# A minibinder against a NadR/Ttd14 AAA domain-containing protein

Target, a NadR/Ttd14 AAA domain-containing protein: MKVLVLTGPESSGKSWLAEQLQARFGGRVVGEYVRHFIDEQRRDTCYADIPAIARGQLAWEDAARAERPALLILDTHLLSNILWSRILFGDCPDWLEPALLRRRYDLHLLLSPEGVAWSADGQRCQPELAQRQAFHRECQAWLERHRQPYRAIAGDWAERRRQAFAAVQGLLQDG

Starting design, a 75-residue minibinder: MEVEILSFEIYEKREKAILGYVRAKKDDNKYRIPFSYNLESGWFTLLGYMKDFSKEFLKELQRKGKKKFEEYLKQ

In silico complex, binder last:
Amino acid sequence: MKVLVLTGPESSGKSWLAEQLQARFGGRVVGEYVRHFIDEQRRDTCYADIPAIARGQLAWEDAARAERPALLILDTHLLSNILWSRILFGDCPDWLEPALLRRRYDLHLLLSPEGVAWSADGQRCQPELAQRQAFHRECQAWLERHRQPYRAIAGDWAERRRQAFAAVQGLLQDG
Amino acid sequence: MEVEILSFEIYEKREKAILGYVRAKKDDNKYRIPFSYNLESGWFTLLGYMKDFSKEFLKELQRKGKKKFEEYLKQ
Repeated sequence: MKVLVLTGPESSGKSWLAEQLQARFGGRVVGEYVRHFIDEQRRDTCYADIPAIARGQLAWEDAARAERPALLILDTHLLSNILWSRILFGDCPDWLEPALLRRRYDLHLLLSPEGVAWSADGQRCQPELAQRQAFHRECQAWLERHRQPYRAIAGDWAERRRQAFAAVQGLLQDG
Repeated sequence: MEVEILSFEIYEKREKAILGYVRAKKDDNKYRIPFSYNLESGWFTLLGYMKDFSKEFLKELQRKGKKKFEEYLKQ
């Protein structure tokens, strides 16, 4: 079983790329638990919610690992929860980072926010680009600090797919 | 009509963030929406369940909310 993680800021194409990879290589895709949590609760998100959101994300990951697919594609993991907790609340529960570091991930694909245009409901301006760039830098710094294997993914949609396909093909060709 | 910021209601001050509600008005409708403000980065982030609002409304509220909240903090 190879465990691939898609990481990076919002609007960088993580979910789209996960679908492209699953269509090409097969495997199991796990999405973001926090989106489920917010839709289910329909209420304010506060710091007290972070432990439950993190446990939900880990439970989804564990359930998928128990299926033992040849390829497991995680549309982000606990790093996003850690970084968003620090951004929103200036803090993060102490157990999140150790829990993430105890797990093995075979490769991270780190998606750049640059070089792709996102529009929702006719919006072409990305006034949050600087914020998405800052998030991307924090992801990269964390992966490097903790010696996590990763490949940078950048460019337009076709270039991102080509880079990701090459990286995943290499990941699956181990002996 | 444009989004108008009415007031801020702070419910928690943390070392690196302020949490509160922003009260806003558009087209005779009033809203009370939770937010966080990161004291280190200056991020003003609307929280809670945002699917009940248009993306245009949220973008305008976030932009005006940040500006007005930074003015509020200088009092």

All structures and binding effects described here were computed with a model, not measured.

The binder began with its strands laid against the target's Trp84–Asp91 stretch. Binder Arg14, Ala17 and Leu19 gathered around target Phe89, while Ser36, Thr45 and Leu47 met target Leu88. A binder loop carrying Tyr49, Lys51 and Asp52 lay against target Ile38, Asp39 and Arg42. Each round tested a replacement in the working design, the best one up to that point.

## Around target Gln131 and Gly90

Round 1 tried W43M in strand 4, where the tryptophan rested on target Trp84, Ile87 and Gln131. Per the model, binding moved upward, and Met43 was kept. It touched only Gln131, but the binder shifted, bringing its Leu46 and Met50 onto target Cys125 and its Lys55 to the backbone of target Trp118. The slimmer side chain may have allowed this new seating.

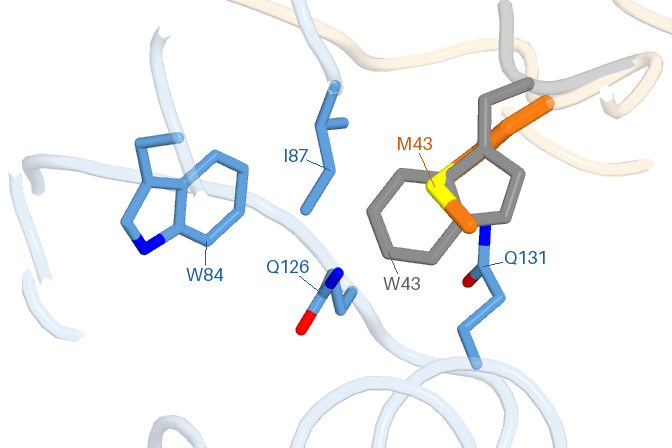
W43M, with the old side chain gray, the new one orange, and target Trp84, Ile87, Gln126 and Gln131 blue. The close-ups each come from a single predicted structure, whose polar contacts are dashed; the text counts only contacts that most of the models share.

Round 2 tested K16E at a loop lysine lying against target Gly90. The variant was predicted to be far less able to bind and was dropped. It had no reliable placement, though repulsion from nearby target Asp91 is a plausible cause.

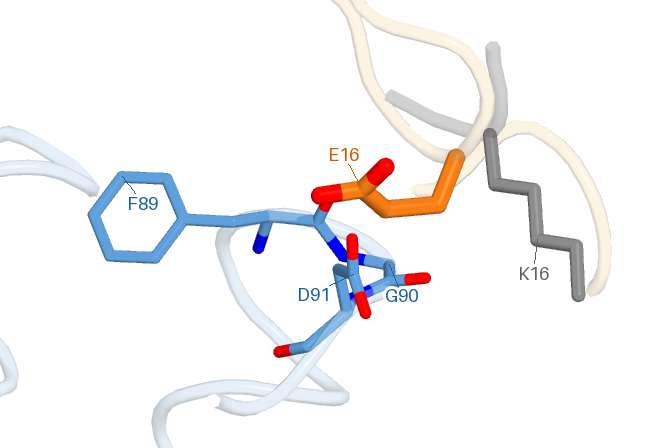
K16E overlaid on the earlier pose, with target Phe89, Gly90 and Asp91.

Round 3 made Q62H in the helix, where the glutamine leaned on target Pro127. Predicted binding went up sharply, and His62 joined the working design. It retained Pro127 and hydrogen-bonded to target Gln131. Binder Met43 also reached target Ile87 and Ala134, and the backbone of binder Phe44 bonded to Gln131. A flat, polar ring may suit a spot offering both a proline and an amide.

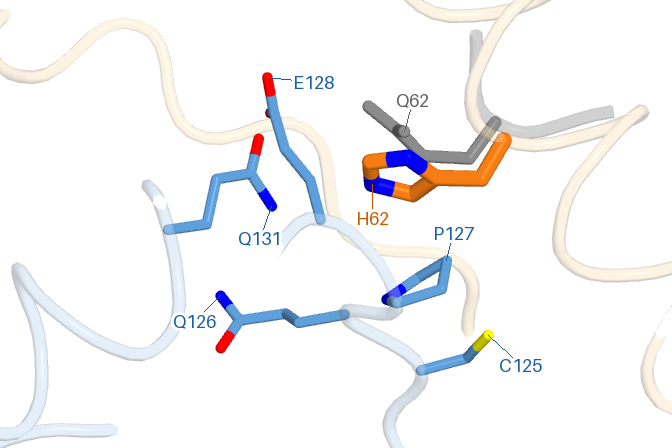
Q62H beside target Pro127, Glu128 and Gln131.

## Target Leu88, Phe89 and the Trp118 loop

Round 4 tried L47M at a strand 4 leucine touching target Leu88. Modelled binding was on par with the working design, so leucine stayed. Methionine reached target Phe89 as well, but binder Gly48 lost its backbone bond to target Gln123, and binder Leu58 left target Trp118 and Cys125. Gains and losses may have cancelled.

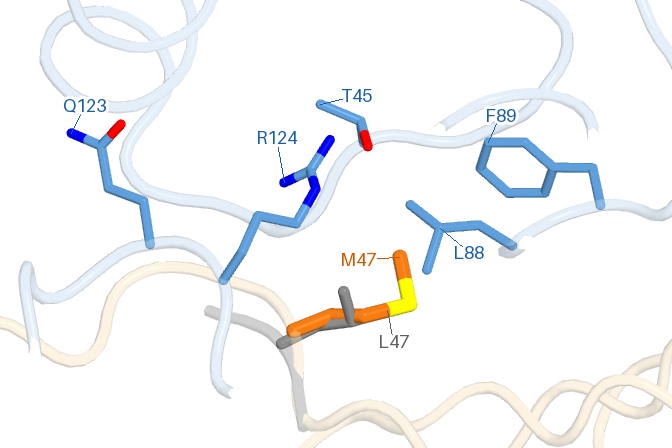
L47M near target Leu88, Phe89 and Gln123.

Round 5 tested K55E, where the helix lysine lay on target Trp118 and bonded to its backbone. The replacement did not appreciably alter the computed association and was not kept. Glutamate still touched Trp118 and hydrogen-bonded to target Ser119 and the Ala120 backbone, suggesting that this loop could accommodate either charge.

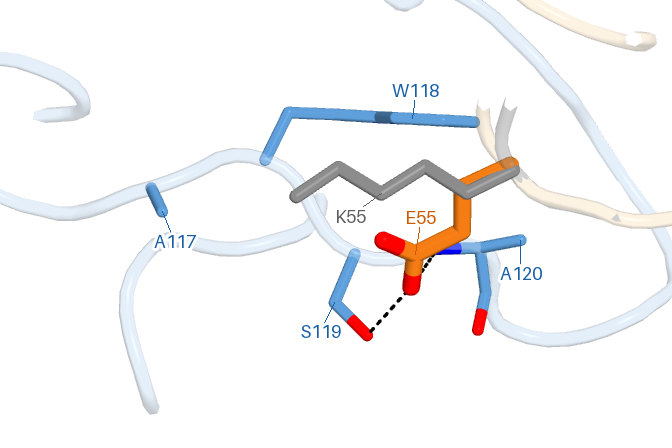
K55E with target Trp118, Ser119 and Ala120.

Round 6 made R14Q in strand 1. The arginine lay against target Tyr47 and Phe89, bonded to the Phe89 backbone and formed a salt bridge with Asp91. In the model, binding moved steeply downward, and Arg14 stayed. No dependable pose emerged, perhaps because glutamine lacks arginine's reach and charge.

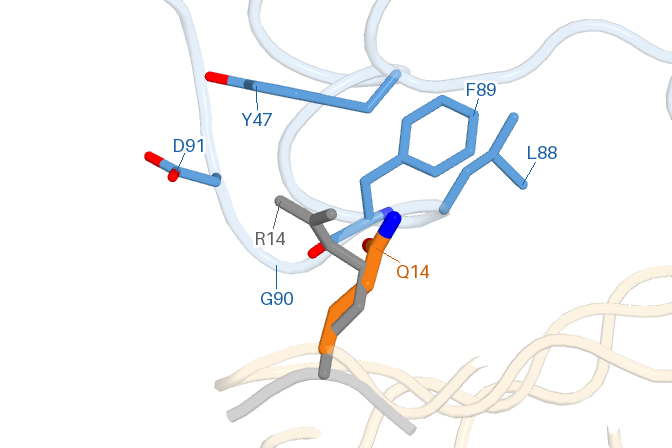
R14Q overlaid on the earlier pose, with target Tyr47, Phe89 and Asp91.

Round 7 put R14S at the same arginine, between target Tyr47, Phe89 and Asp91. This variant was expected to be much less able to bind and was discarded. It too could not be placed with confidence. Together, the two results suggested that a shorter, neutral side chain could not supply arginine's combination of packing and polar bonds.

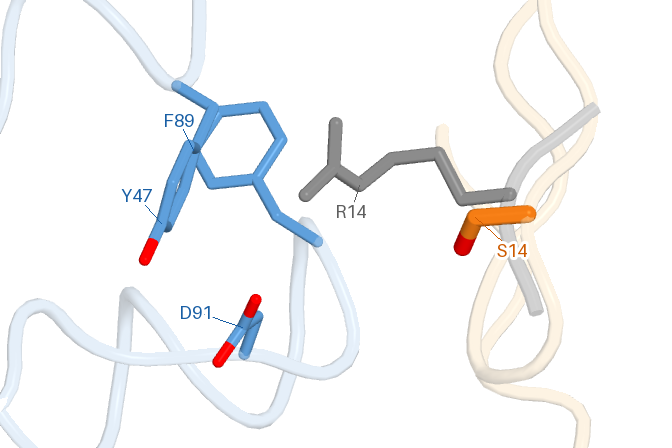
R14S overlaid on the earlier pose, with target Tyr47, Phe89 and Asp91.

## Strand 4 and the helix

Round 8 tried L46F, where the leucine touched target Cys125 and paired with it backbone to backbone. Predicted binding went up, and Phe46 was carried forward. Both interactions persisted, while binder Tyr49 gained target Gly122 and binder Lys55 gained target Ser119. The larger ring may have settled the binder against this loop, although its own contacts did not explain the gain.

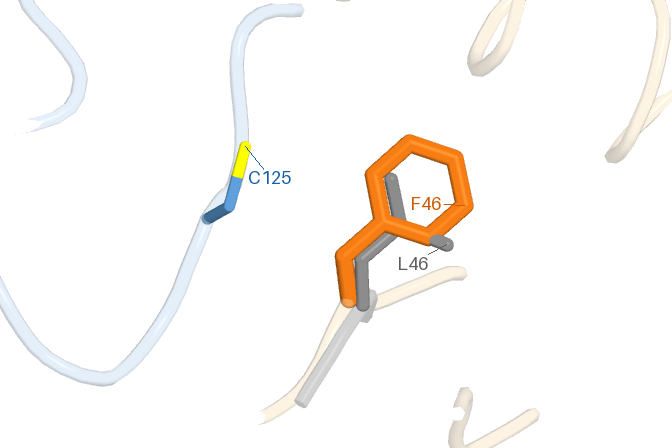
L46F against target Cys125.

Round 9 tested L47N at the leucine covering target Leu88. Modelled binding was worse than that of the working design, which stood unchanged. Asparagine still touched Leu88 and hydrogen-bonded to the target's Thr45, but binder Gly48 and Tyr49 lost target Gln123. A polar amide was probably a poor substitute for hydrophobic cover here.

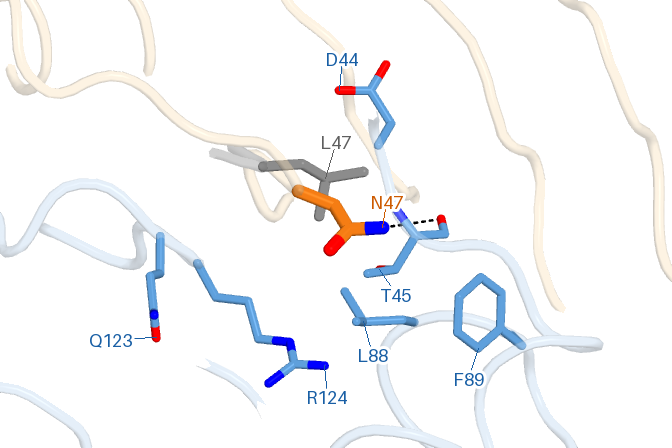
L47N near target Thr45, Leu88 and Gln123.

Round 10 revisited L47M at that Leu88 contact, now with Phe46 present. It left the predicted association essentially unaltered and was set aside. Methionine again added target Phe89, while binder Tyr49 and Met50 lost contacts along target Gly122–Cys125. Either hydrophobic side chain seemed adequate.

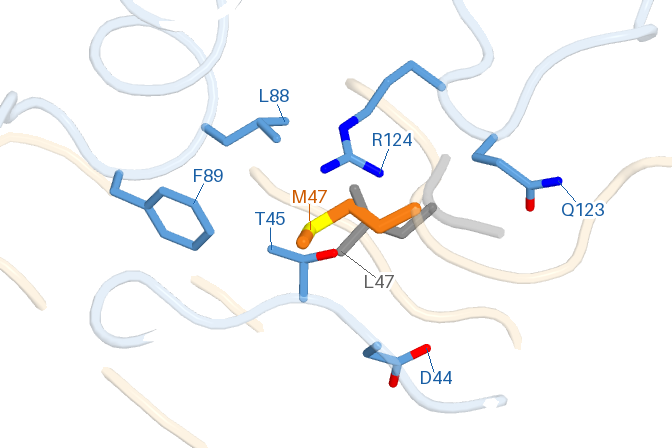
L47M with target Leu88, Phe89 and Arg124.

Round 11 made K59Q, where the helix lysine rested on target Trp118. Per the model, binding moved neither up nor down, and lysine remained. Glutamine only grazed Trp118 and Pro127, and binder Lys55 lost its hold on target Trp118 and Ser119. These contacts apparently contributed little.

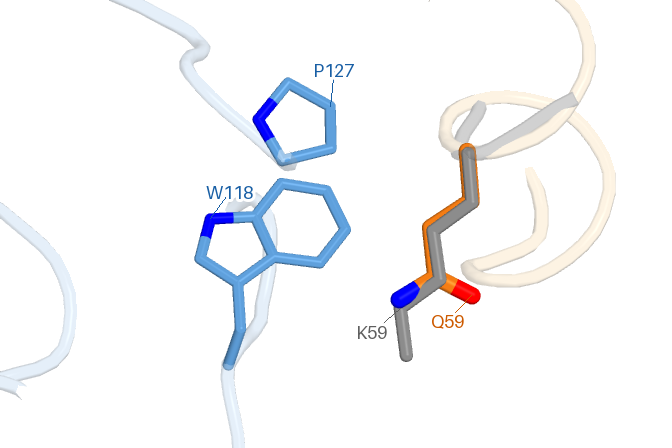
K59Q near target Trp118 and Pro127.

## The sheet face and its neighbouring loop

Round 12 tried A17N in strand 2, where the alanine sat against target Phe89. The variant was predicted to be far less able to bind and was not adopted. Asparagine kept Phe89 and bonded to the backbones of target Ile87, Leu88 and Gly90, yet binder Tyr49 and Lys55 lost contacts with the target's Ser119–Gln123 stretch. Extra bulk in a tight spot may have disturbed the fit.

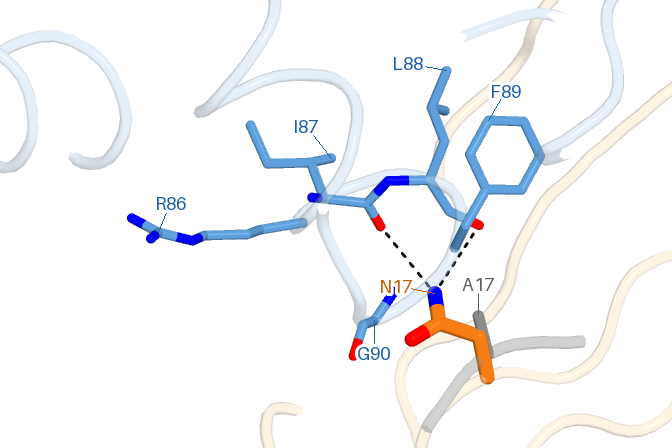
A17N beside target Ile87, Leu88, Phe89 and Gly90.

Round 13 tested T45D in strand 4. The binder's threonine touched target Trp84, Leu88 and Gln126 and hydrogen-bonded to Gln126. Computed binding fell a long way, so threonine stayed. The model found no trustworthy pose, but burying a charge beside tryptophan and leucine would likely be costly.

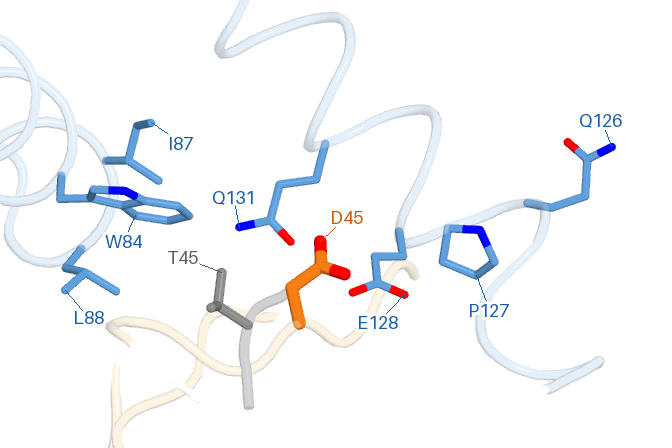
T45D overlaid on the earlier pose, with target Trp84, Leu88 and Gln126.

Round 14 made P34R in strand 3, where the proline touched target Asp44. Predicted binding matched that of the working design, and proline was retained. Arginine formed a salt bridge with Asp44, but binder Tyr49 lost target Gly122 and binder Lys55 lost target Trp118 and Ser119. The new ion pair may have been too exposed to add much.

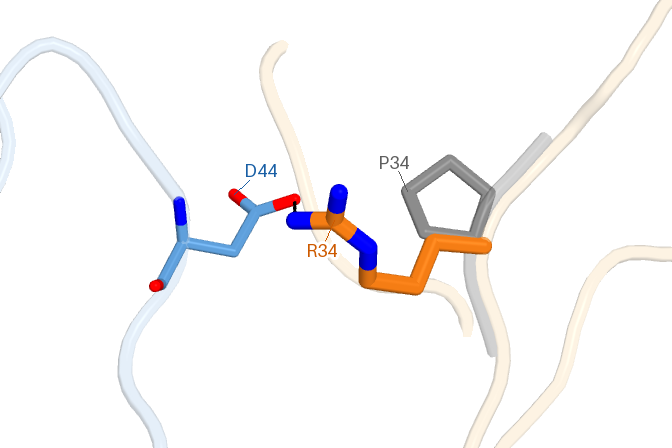
P34R next to target Asp44.

Round 15 tried M50I at a loop methionine resting on target Cys125. The replacement weakened the modelled association and was dropped. Isoleucine kept Cys125 and added packing and a backbone bond with target Gly122, but neighbouring binder Tyr49 lost Gly122 and Gln123. A branched side chain may have fitted this loop less well than flexible methionine.

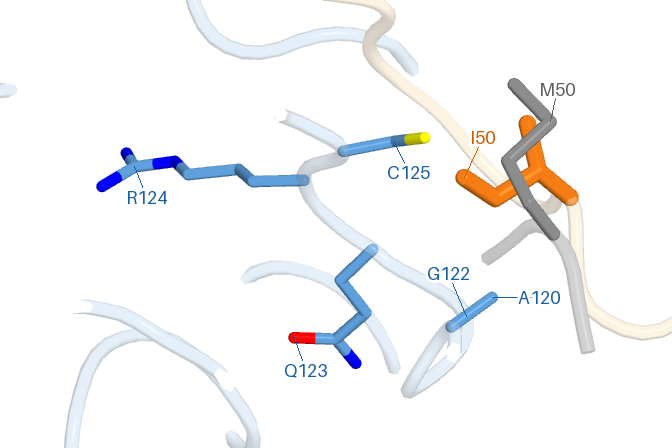
M50I with target Gly122, Gln123 and Cys125.

Round 16 tested T45L at the binder threonine that met target Trp84, Leu88 and Gln126. In the model, binding moved downward, and the replacement was not kept. Leucine held Trp84 and Leu88 and reached target Arg124, but lost the side-chain bond to Gln126, while binder Leu47 came off Leu88. With the aspartate result, this suggested a site suited to something small, neutral and able to hydrogen-bond.

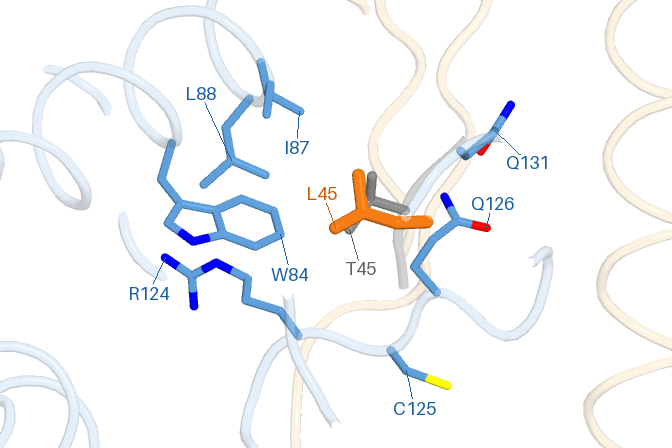
T45L among target Trp84, Leu88, Arg124 and Gln126.

## What the target wants

The best design carried W43M+L46F+Q62H. It had a confidently modelled interface and was predicted to bind far better than the start.

Its sequence: MEVEILSFEIYEKREKAILGYVRAKKDDNKYRIPFSYNLESGMFTFLGYMKDFSKEFLKELHRKGKKKFEEYLKQ

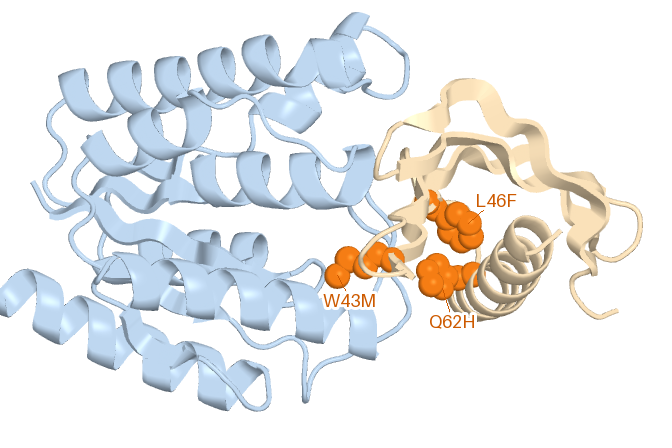
The whole final complex, with the target pale blue, the binder pale orange and the changed side chains as orange spheres.

The predictions favor a binder that grips two regions. Around target Leu88–Gly90, they favor arginine at binder position 14, lysine over glutamate at 16, a small alanine at 17, and leucine or methionine at 47. Binder Thr45 links this patch to target Gln126.

Along target Trp118–Gln131, they favor backbone pairing through binder positions 46, 48 and 51. The preferred side chains are methionine over tryptophan at 43, phenylalanine at 46 and flexible methionine at 50 against target Cys125, and histidine at 62 against target Pro127. Binder positions 34, 55 and 59 each tolerated the alternative tried.

The predictions argue against shortening Arg14, placing acids at 16 or 45, enlarging 17 or 45, making 47 polar, or branching 50. An added hydrogen bond or salt bridge is not expected to help when it costs contacts elsewhere on the target.